User: How does an antibody grip a surface where acidic and basic side chains crowd together on a helix, beside a loop and a strand? The target is a polymerase nucleotidyl transferase domain-containing protein from the TACK group.

Target sequence: MSSQEIETIAKKLVDKFRLYGIVLFGSRARGDYKPWSDYDLLIVGDFQEPYLKRLDKVFEALKDTSLPVEPHPYTLGEALEMLKKGNPLIVAALSEGIELYITPEFELLKNTYMDLVKRGLKRTKISVIVPSEEQQ

Starting antibody Fv: VH: EVQLVQSGAEVKKPGSSVKVSCKASGYTFSKYDISWVRQAPGQGLEWMGEILPSLDLTYYAQKFQGRVTITADESTSTAYMELSSLRSEDTAVYYCARHDYPDPGTILYWGQGTLVTVSS VL: NFMLTQPHSVSESPGKTVTISCTRSSGSIRLASAQWYQQRPGSAPTTVIYRDDERLSGVPDRFSGSIDSSSNSASLTISGLKTEDEADYYCQSAEVSKRIVVFGGGTKLTVL

Computed backbone of the complex, before any changes:
């Protein structure tokens, strides 16, 4: 896969949105993709609008790209909440993702992930096991 | 209209501290990073650090780590830069500057500058 | 961290075109973007170009910015030079992963 194509996608997104991170995950990140597989992008940023409106804006920003992108745009707060609940998308992105664009604000999410792993967070092929909150 | 209005010039002795203020108006203060940039006489621009008020996150240039403290007061829309253990080479004009919203690496609007003179 | 390298000075005659270069030593200048500031003596810097090629409101269209990814460089081009364009010009870029801002050393433009 051309690094120029991925850099172009990242540039288009960072030019339009205040972003904290863009992470490629899923089969394209693992290398077990098929030719028709989507490029799953976790997009964490300072979004003001409801999720469906964010998607509309992201698709408009990427309308001229040739790659089949599946965007997942969340606020930092939403991503943190999803992570603490063991959301498989966020955990996949943080455990196996390729970081395309990262800021220091994204480190809050990464540090939370690392803390959860230390406390017993695990992935299985079908689930995420989340440690008890009562363990500090 | 975005405006950044800084506090007045200061004369300081070596070993002391200075705290420069930067009052922002014309935009949502908490959403935009504010940087501090200095310029010694006849020299170029030197980035010191920045703050993102909404997350209370600060970032410092390595050269100033341990001597500079950048803070923000959202209730007054004012950013502050405090530089401690002043030396004569800290004599400079100090600028606050607001970043762009979509690209946090882009400095866009500048304050008028504050001359800080350090002399014995 | 990285460096931004600019020529120390450039000069050109009124009505002509000048280009000021800014080369980034490491990391993609295209992804991080480049900005350009004008500073006249005794004044604060003012933004001319941001996000590679965007003019700030009120900047004449004879100012333009561009990126060359192959040389990892930015350029400020000023056409139709006027004596009022005589100033210091700084480029700026960022190391986004560490939230670090870097300025070039500045270029003195003389209009002769």

Advisor: It has to accommodate those charges while making enough close contact to repay the cost of displacing water. None of these antibodies has been made or assayed, so every structure and binding effect is a prediction. H: and L: mark the heavy and light chains, and unprefixed residues belong to the target. Numbering runs sequentially along each chain.

User: In the third light-chain loop, L:Val96 rests against Tyr101. What does L:V96S do?

Advisor: It is predicted to strengthen binding, and this becomes the working design. Serine keeps the Tyr101 contact and adds a hydrogen bond to the Ile102 backbone, which valine's side chain cannot make and which probably contributes to the gain. Elsewhere, H:Pro102 settles against Phe17 and Arg18, and L:Ser97 against Ile102, while H:Tyr101 loses its hydrogen bonds to Asp46.

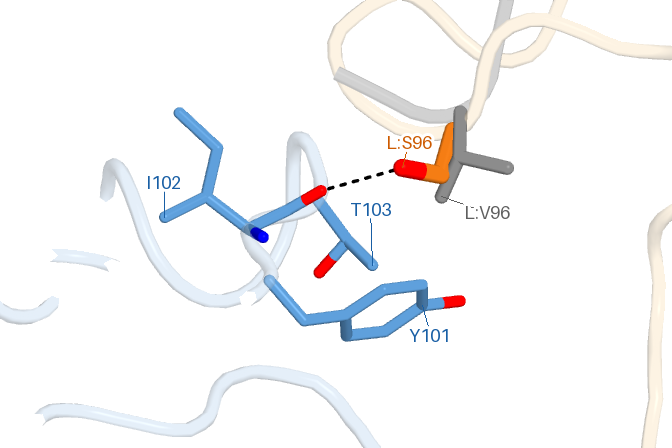
L:V96S beside Tyr101, Ile102 and Thr103, with the old side chain gray, the new one orange and target residues blue. Each close-up shows one of several predicted models, with close polar atoms joined by dashes; the text counts only contacts that most of the models share.

User: L:Ser28 hydrogen-bonds to Glu7, and L:Asp52 forms a salt bridge with Lys11. What about L:S28K with L:D52I?

Advisor: Predicted binding is much weaker, so neither is kept. No reliable bound arrangement emerges. Losing both polar links to the helix is a plausible cause, but the effects of the two substitutions cannot be separated.

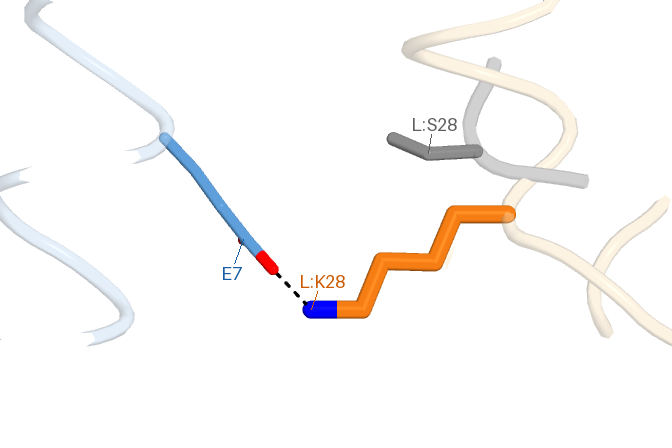
L:S28K with target Glu7.

User: In the third heavy-chain loop, H:Pro102 lies against Lys16, Phe17 and Arg18. How does H:P102G fare?

Advisor: It is predicted to destabilize the complex severely, and proline stays. The antibody's placement becomes uncertain. Glycine removes the ring and frees the backbone, so it may cost both contact surface and loop shape.

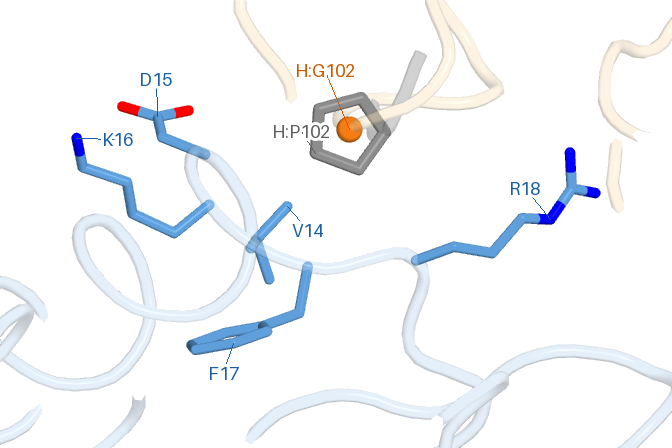
H:P102G with the target segment from Val14 to Arg18.

User: L:Leu56, in the second light-chain loop, has no consistent contact with the target. What happens with L:L56P?

Advisor: Predicted binding is essentially unchanged, and the working design keeps leucine. Proline makes no lasting contact either, which probably explains the tolerance.

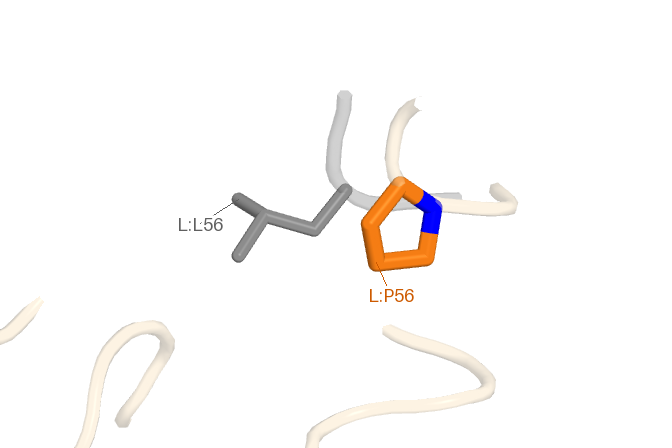
L:L56P, with no target residue near enough to draw.

User: What if H:P102E replaces the proline that touches Lys16, Phe17 and Arg18?

Advisor: The predicted effect is strongly negative, and the substitution is dropped. There is no dependable structure from which to read new contacts. An acid might seem suited to the nearby lysine and arginine, but charge apparently cannot replace proline's compact shape and restricted backbone.

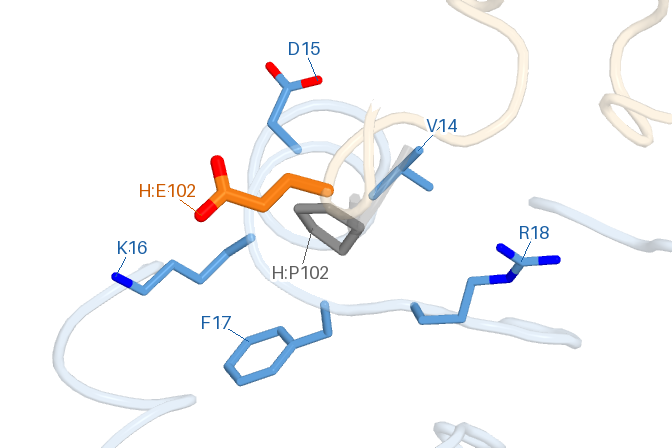
H:P102E laid onto the earlier design's pose, beside target Val14 through Arg18.

User: H:Leu55 grazes Tyr20, while H:Tyr101 leans on Arg18. What comes of H:L55Y plus H:Y101K?

Advisor: Together they are predicted to weaken binding greatly, so both are set aside. The model finds no convincing way to seat this design. Lysine might repel Arg18, or the bulkier tyrosine might fit poorly, but neither change is examined alone.

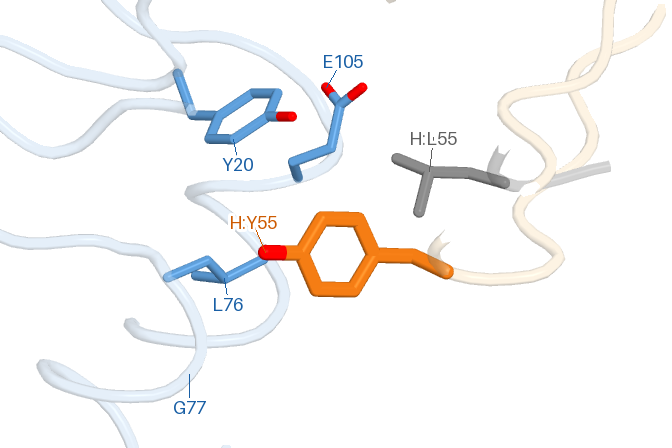
H:L55Y with target Tyr20, Leu76, Gly77 and Glu105.

User: L:Arg51 makes only glancing contact with Asp15. Does L:R51K matter?

Advisor: The predicted effect is neutral, and arginine remains. Lysine brushes Asp15 in much the same way, as seems reasonable for another long, positive side chain.

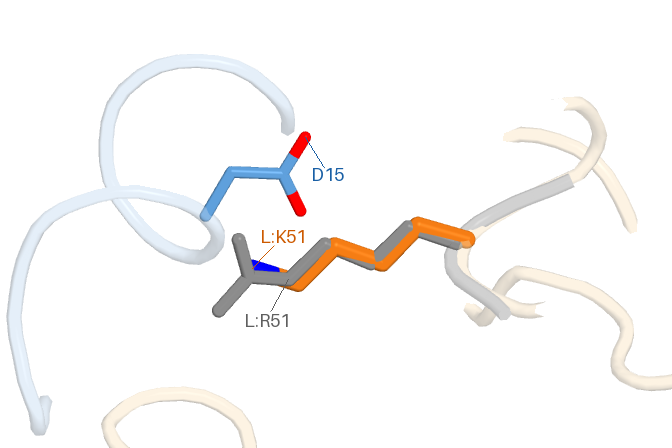
L:R51K with target Asp15.

User: In the first light-chain loop, L:Arg30 lies against Glu7 and forms a salt bridge with it. It also hydrogen-bonds to Thr8 and, through its backbone, to Lys11. What does L:R30F do?

Advisor: The modelled interface improves, and phenylalanine enters the working design. It spreads across Glu7, Thr8 and Lys11, and the backbone hydrogen bond survives. Even charged and polar residues have nonpolar carbon surfaces, and covering these may be worth more than arginine's polar bonds, which compete with water.

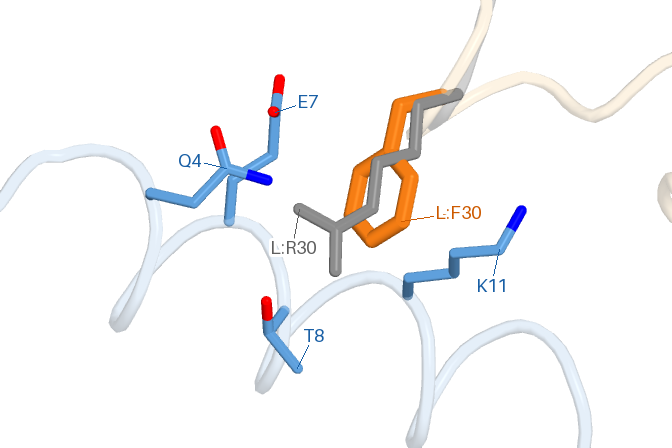
L:R30F with target Gln4, Glu7, Thr8 and Lys11.

User: H:Pro102 now touches Asp15 as well as Lys16, Phe17 and Arg18. How about H:P102Y?

Advisor: Predicted binding is far weaker, so the working design stands. The complex cannot be modelled with confidence. Tyrosine offers plenty of surface, but it may be too large here, and it lacks proline's hold on the backbone.

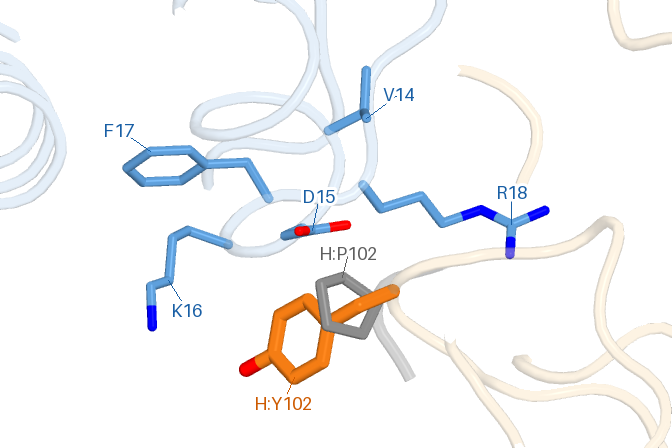
H:P102Y with target Val14 through Arg18.

User: Consider H:P102S, at that same contact with Asp15 through Arg18, together with L:S97T. L:Ser97 sits against Ile102, and their backbones share a hydrogen bond.

Advisor: This pair is predicted to destabilize the complex greatly and is not carried forward. Its binding geometry is unresolved. The other proline replacements make H:P102S the likelier cause, although threonine may contribute.

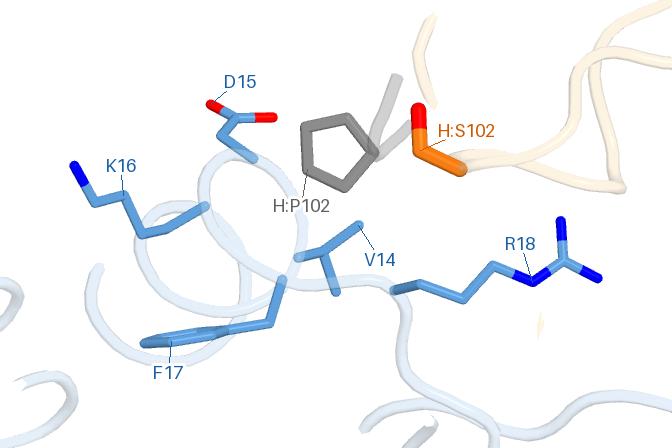
H:P102S with target Val14 through Arg18.

User: L:Phe30 covers Glu7, Thr8 and Lys11, with its backbone bonded to Lys11. What follows from L:F30S?

Advisor: The modelled interface deteriorates sharply, and phenylalanine is retained. Serine preserves the backbone hydrogen bond but loses the packing along the helix. That supports the idea that side-chain coverage is what matters at this position.

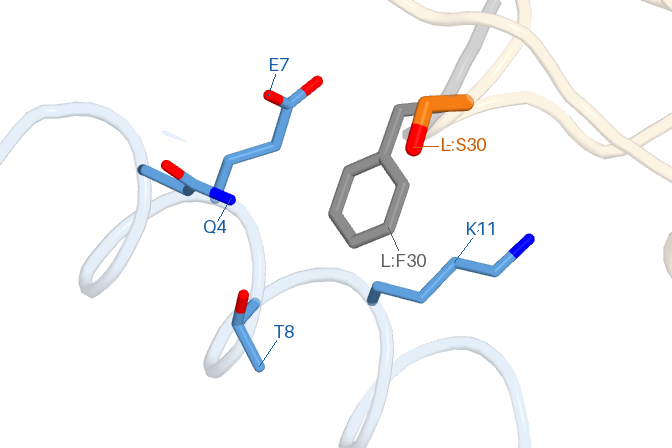
L:F30S with target Gln4, Glu7, Thr8 and Lys11.

User: L:Ser97 has that close contact and backbone pairing with Ile102. What about L:S97K alone?

Advisor: Predicted binding stays about level, so serine is kept. Lysine maintains both interactions. A bond between backbones needs no particular side chain, which may be why such a different residue fits.

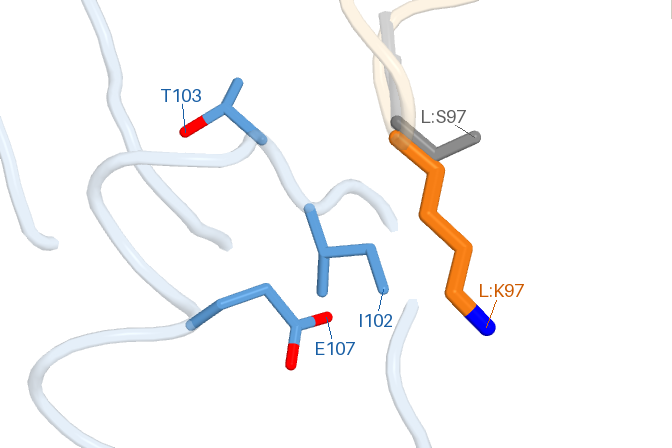
L:S97K with target Ile102, Thr103 and Glu107.

User: In the third heavy-chain loop, H:Asp103 sits near Asp15, another acid. What does H:D103R do?

Advisor: It is predicted to strengthen binding greatly and joins the working design. Arginine forms a salt bridge with Asp15 and lies against Val14, although H:Tyr101 loses its contact with Arg18. Turning repulsion into attraction, with some added packing, is the likely explanation.

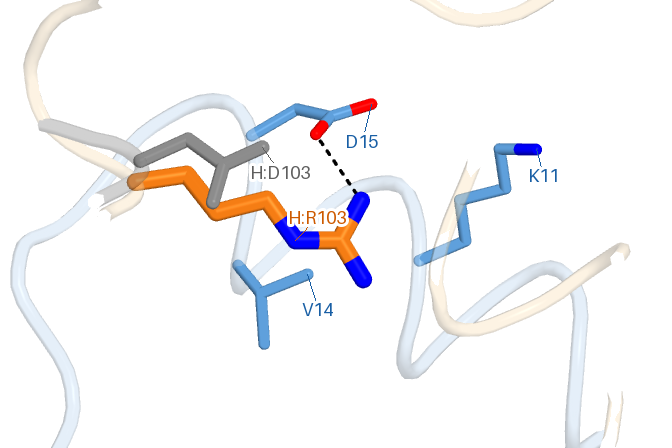
H:D103R with target Lys11, Val14 and Asp15.

User: H:Asp100, in the same loop, has no persistent partner on the target. How does H:D100G turn out?

Advisor: The modelled interface is about as good as before, and aspartate stays. Glycine also finds no regular partner. This suggests that the preceding gain reflects local pairing more than a general loss of negative charge.

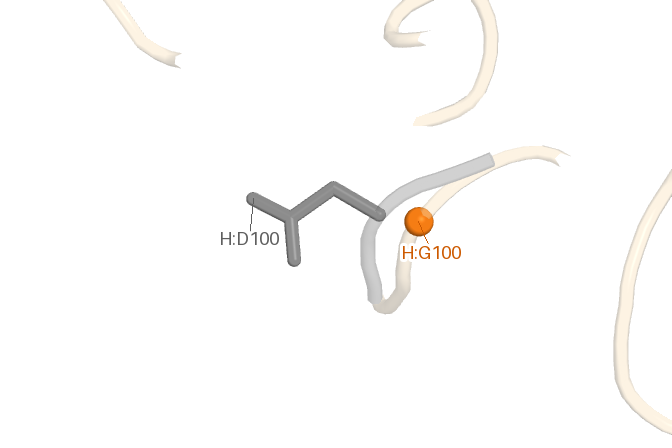
H:D100G, with no target residue within drawing range.

User: H:Pro102 contacts Asp15 through Arg18, and L:Phe30 spans Glu7, Thr8 and Lys11. What happens with H:P102F and L:F30V together?

Advisor: The predicted effect is strongly negative, and neither is adopted. H:Phe102 touches only Lys16 and Phe17, while L:Val30 packs only against Glu7 and keeps the backbone bond to Lys11. The H:Tyr101 backbone gains a hydrogen bond to Arg18, but H:Arg103 now approaches the similarly charged Lys11. Reduced packing at either site and that repulsion could all contribute.

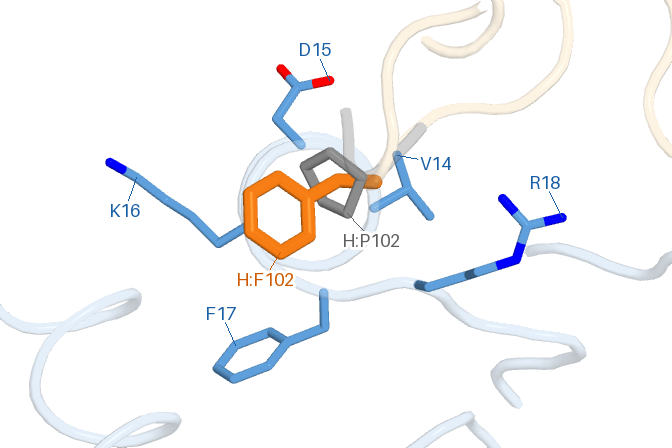
H:P102F with target Val14 through Arg18.

User: L:Ala32 makes no sustained target contact, and L:Asp52 has its salt bridge to Lys11. What about L:A32Q with L:D52N?

Advisor: The pair is predicted to stabilize the complex, and both enter the working design. L:Gln32 just reaches Tyr101, and L:Asn52 rests against Lys11 without the salt bridge. L:Phe30 also loses its backbone bond to Lys11. These contacts do not readily explain the gain, and neither substitution can be credited alone.

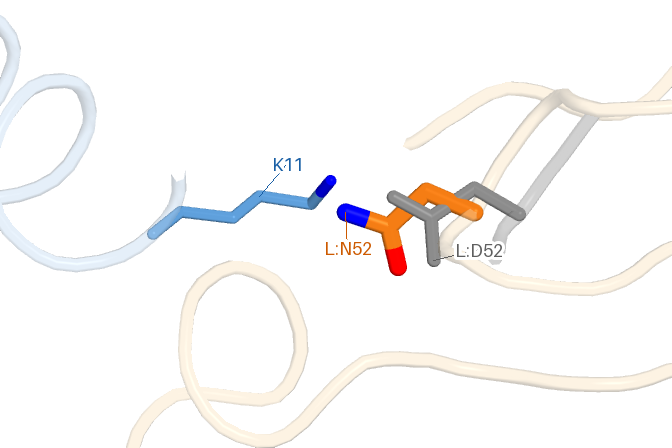
L:D52N with target Lys11.

User: Which design comes out best overall?

Advisor: The one carrying H:D103R, L:R30F, L:A32Q, L:D52N and L:V96S. Its predicted binding is much stronger than that of the starting antibody, and its interface is modelled with confidence.

Its sequence: VH: EVQLVQSGAEVKKPGSSVKVSCKASGYTFSKYDISWVRQAPGQGLEWMGEILPSLDLTYYAQKFQGRVTITADESTSTAYMELSSLRSEDTAVYYCARHDYPRPGTILYWGQGTLVTVSS VL: NFMLTQPHSVSESPGKTVTISCTRSSGSIFLQSAQWYQQRPGSAPTTVIYRNDERLSGVPDRFSGSIDSSSNSASLTISGLKTEDEADYYCQSAESSKRIVVFGGGTKLTVL

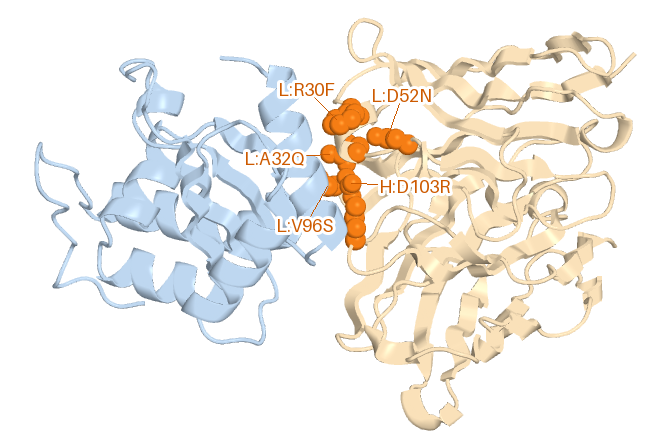
The whole final complex, with the target pale blue, the antibody pale orange and side chains that differ from the start as orange spheres.

User: So what does this target want from a binder?

Advisor: Where the helix runs into the loop, the predictions favor H:Pro102 against Asp15 through Arg18, followed by a long, positive side chain, H:Arg103, reaching Val14 and Asp15. Along the helix they favor a broad nonpolar residue, L:Phe30, over Glu7, Thr8 and Lys11. At the strand they favor a small hydrogen-bonding residue, L:Ser96, for the Ile102 backbone, while its neighbor can be serine or lysine. L:Gln32 and L:Asn52 are supported only as a pair.

Other modelled contacts include H:Asp33 with Arg18, L:Leu31 with the helix and Tyr101, and both H:Tyr59 and L:Arg99 with Pro104 and Glu105, though no substitution probes their importance.

The predictions argue against replacing H:Pro102, shrinking L:Phe30 to serine or leaving an acid opposite Asp15. They also caution against choosing residues by charge alone, because on this highly charged surface shape and packing appear to count as well.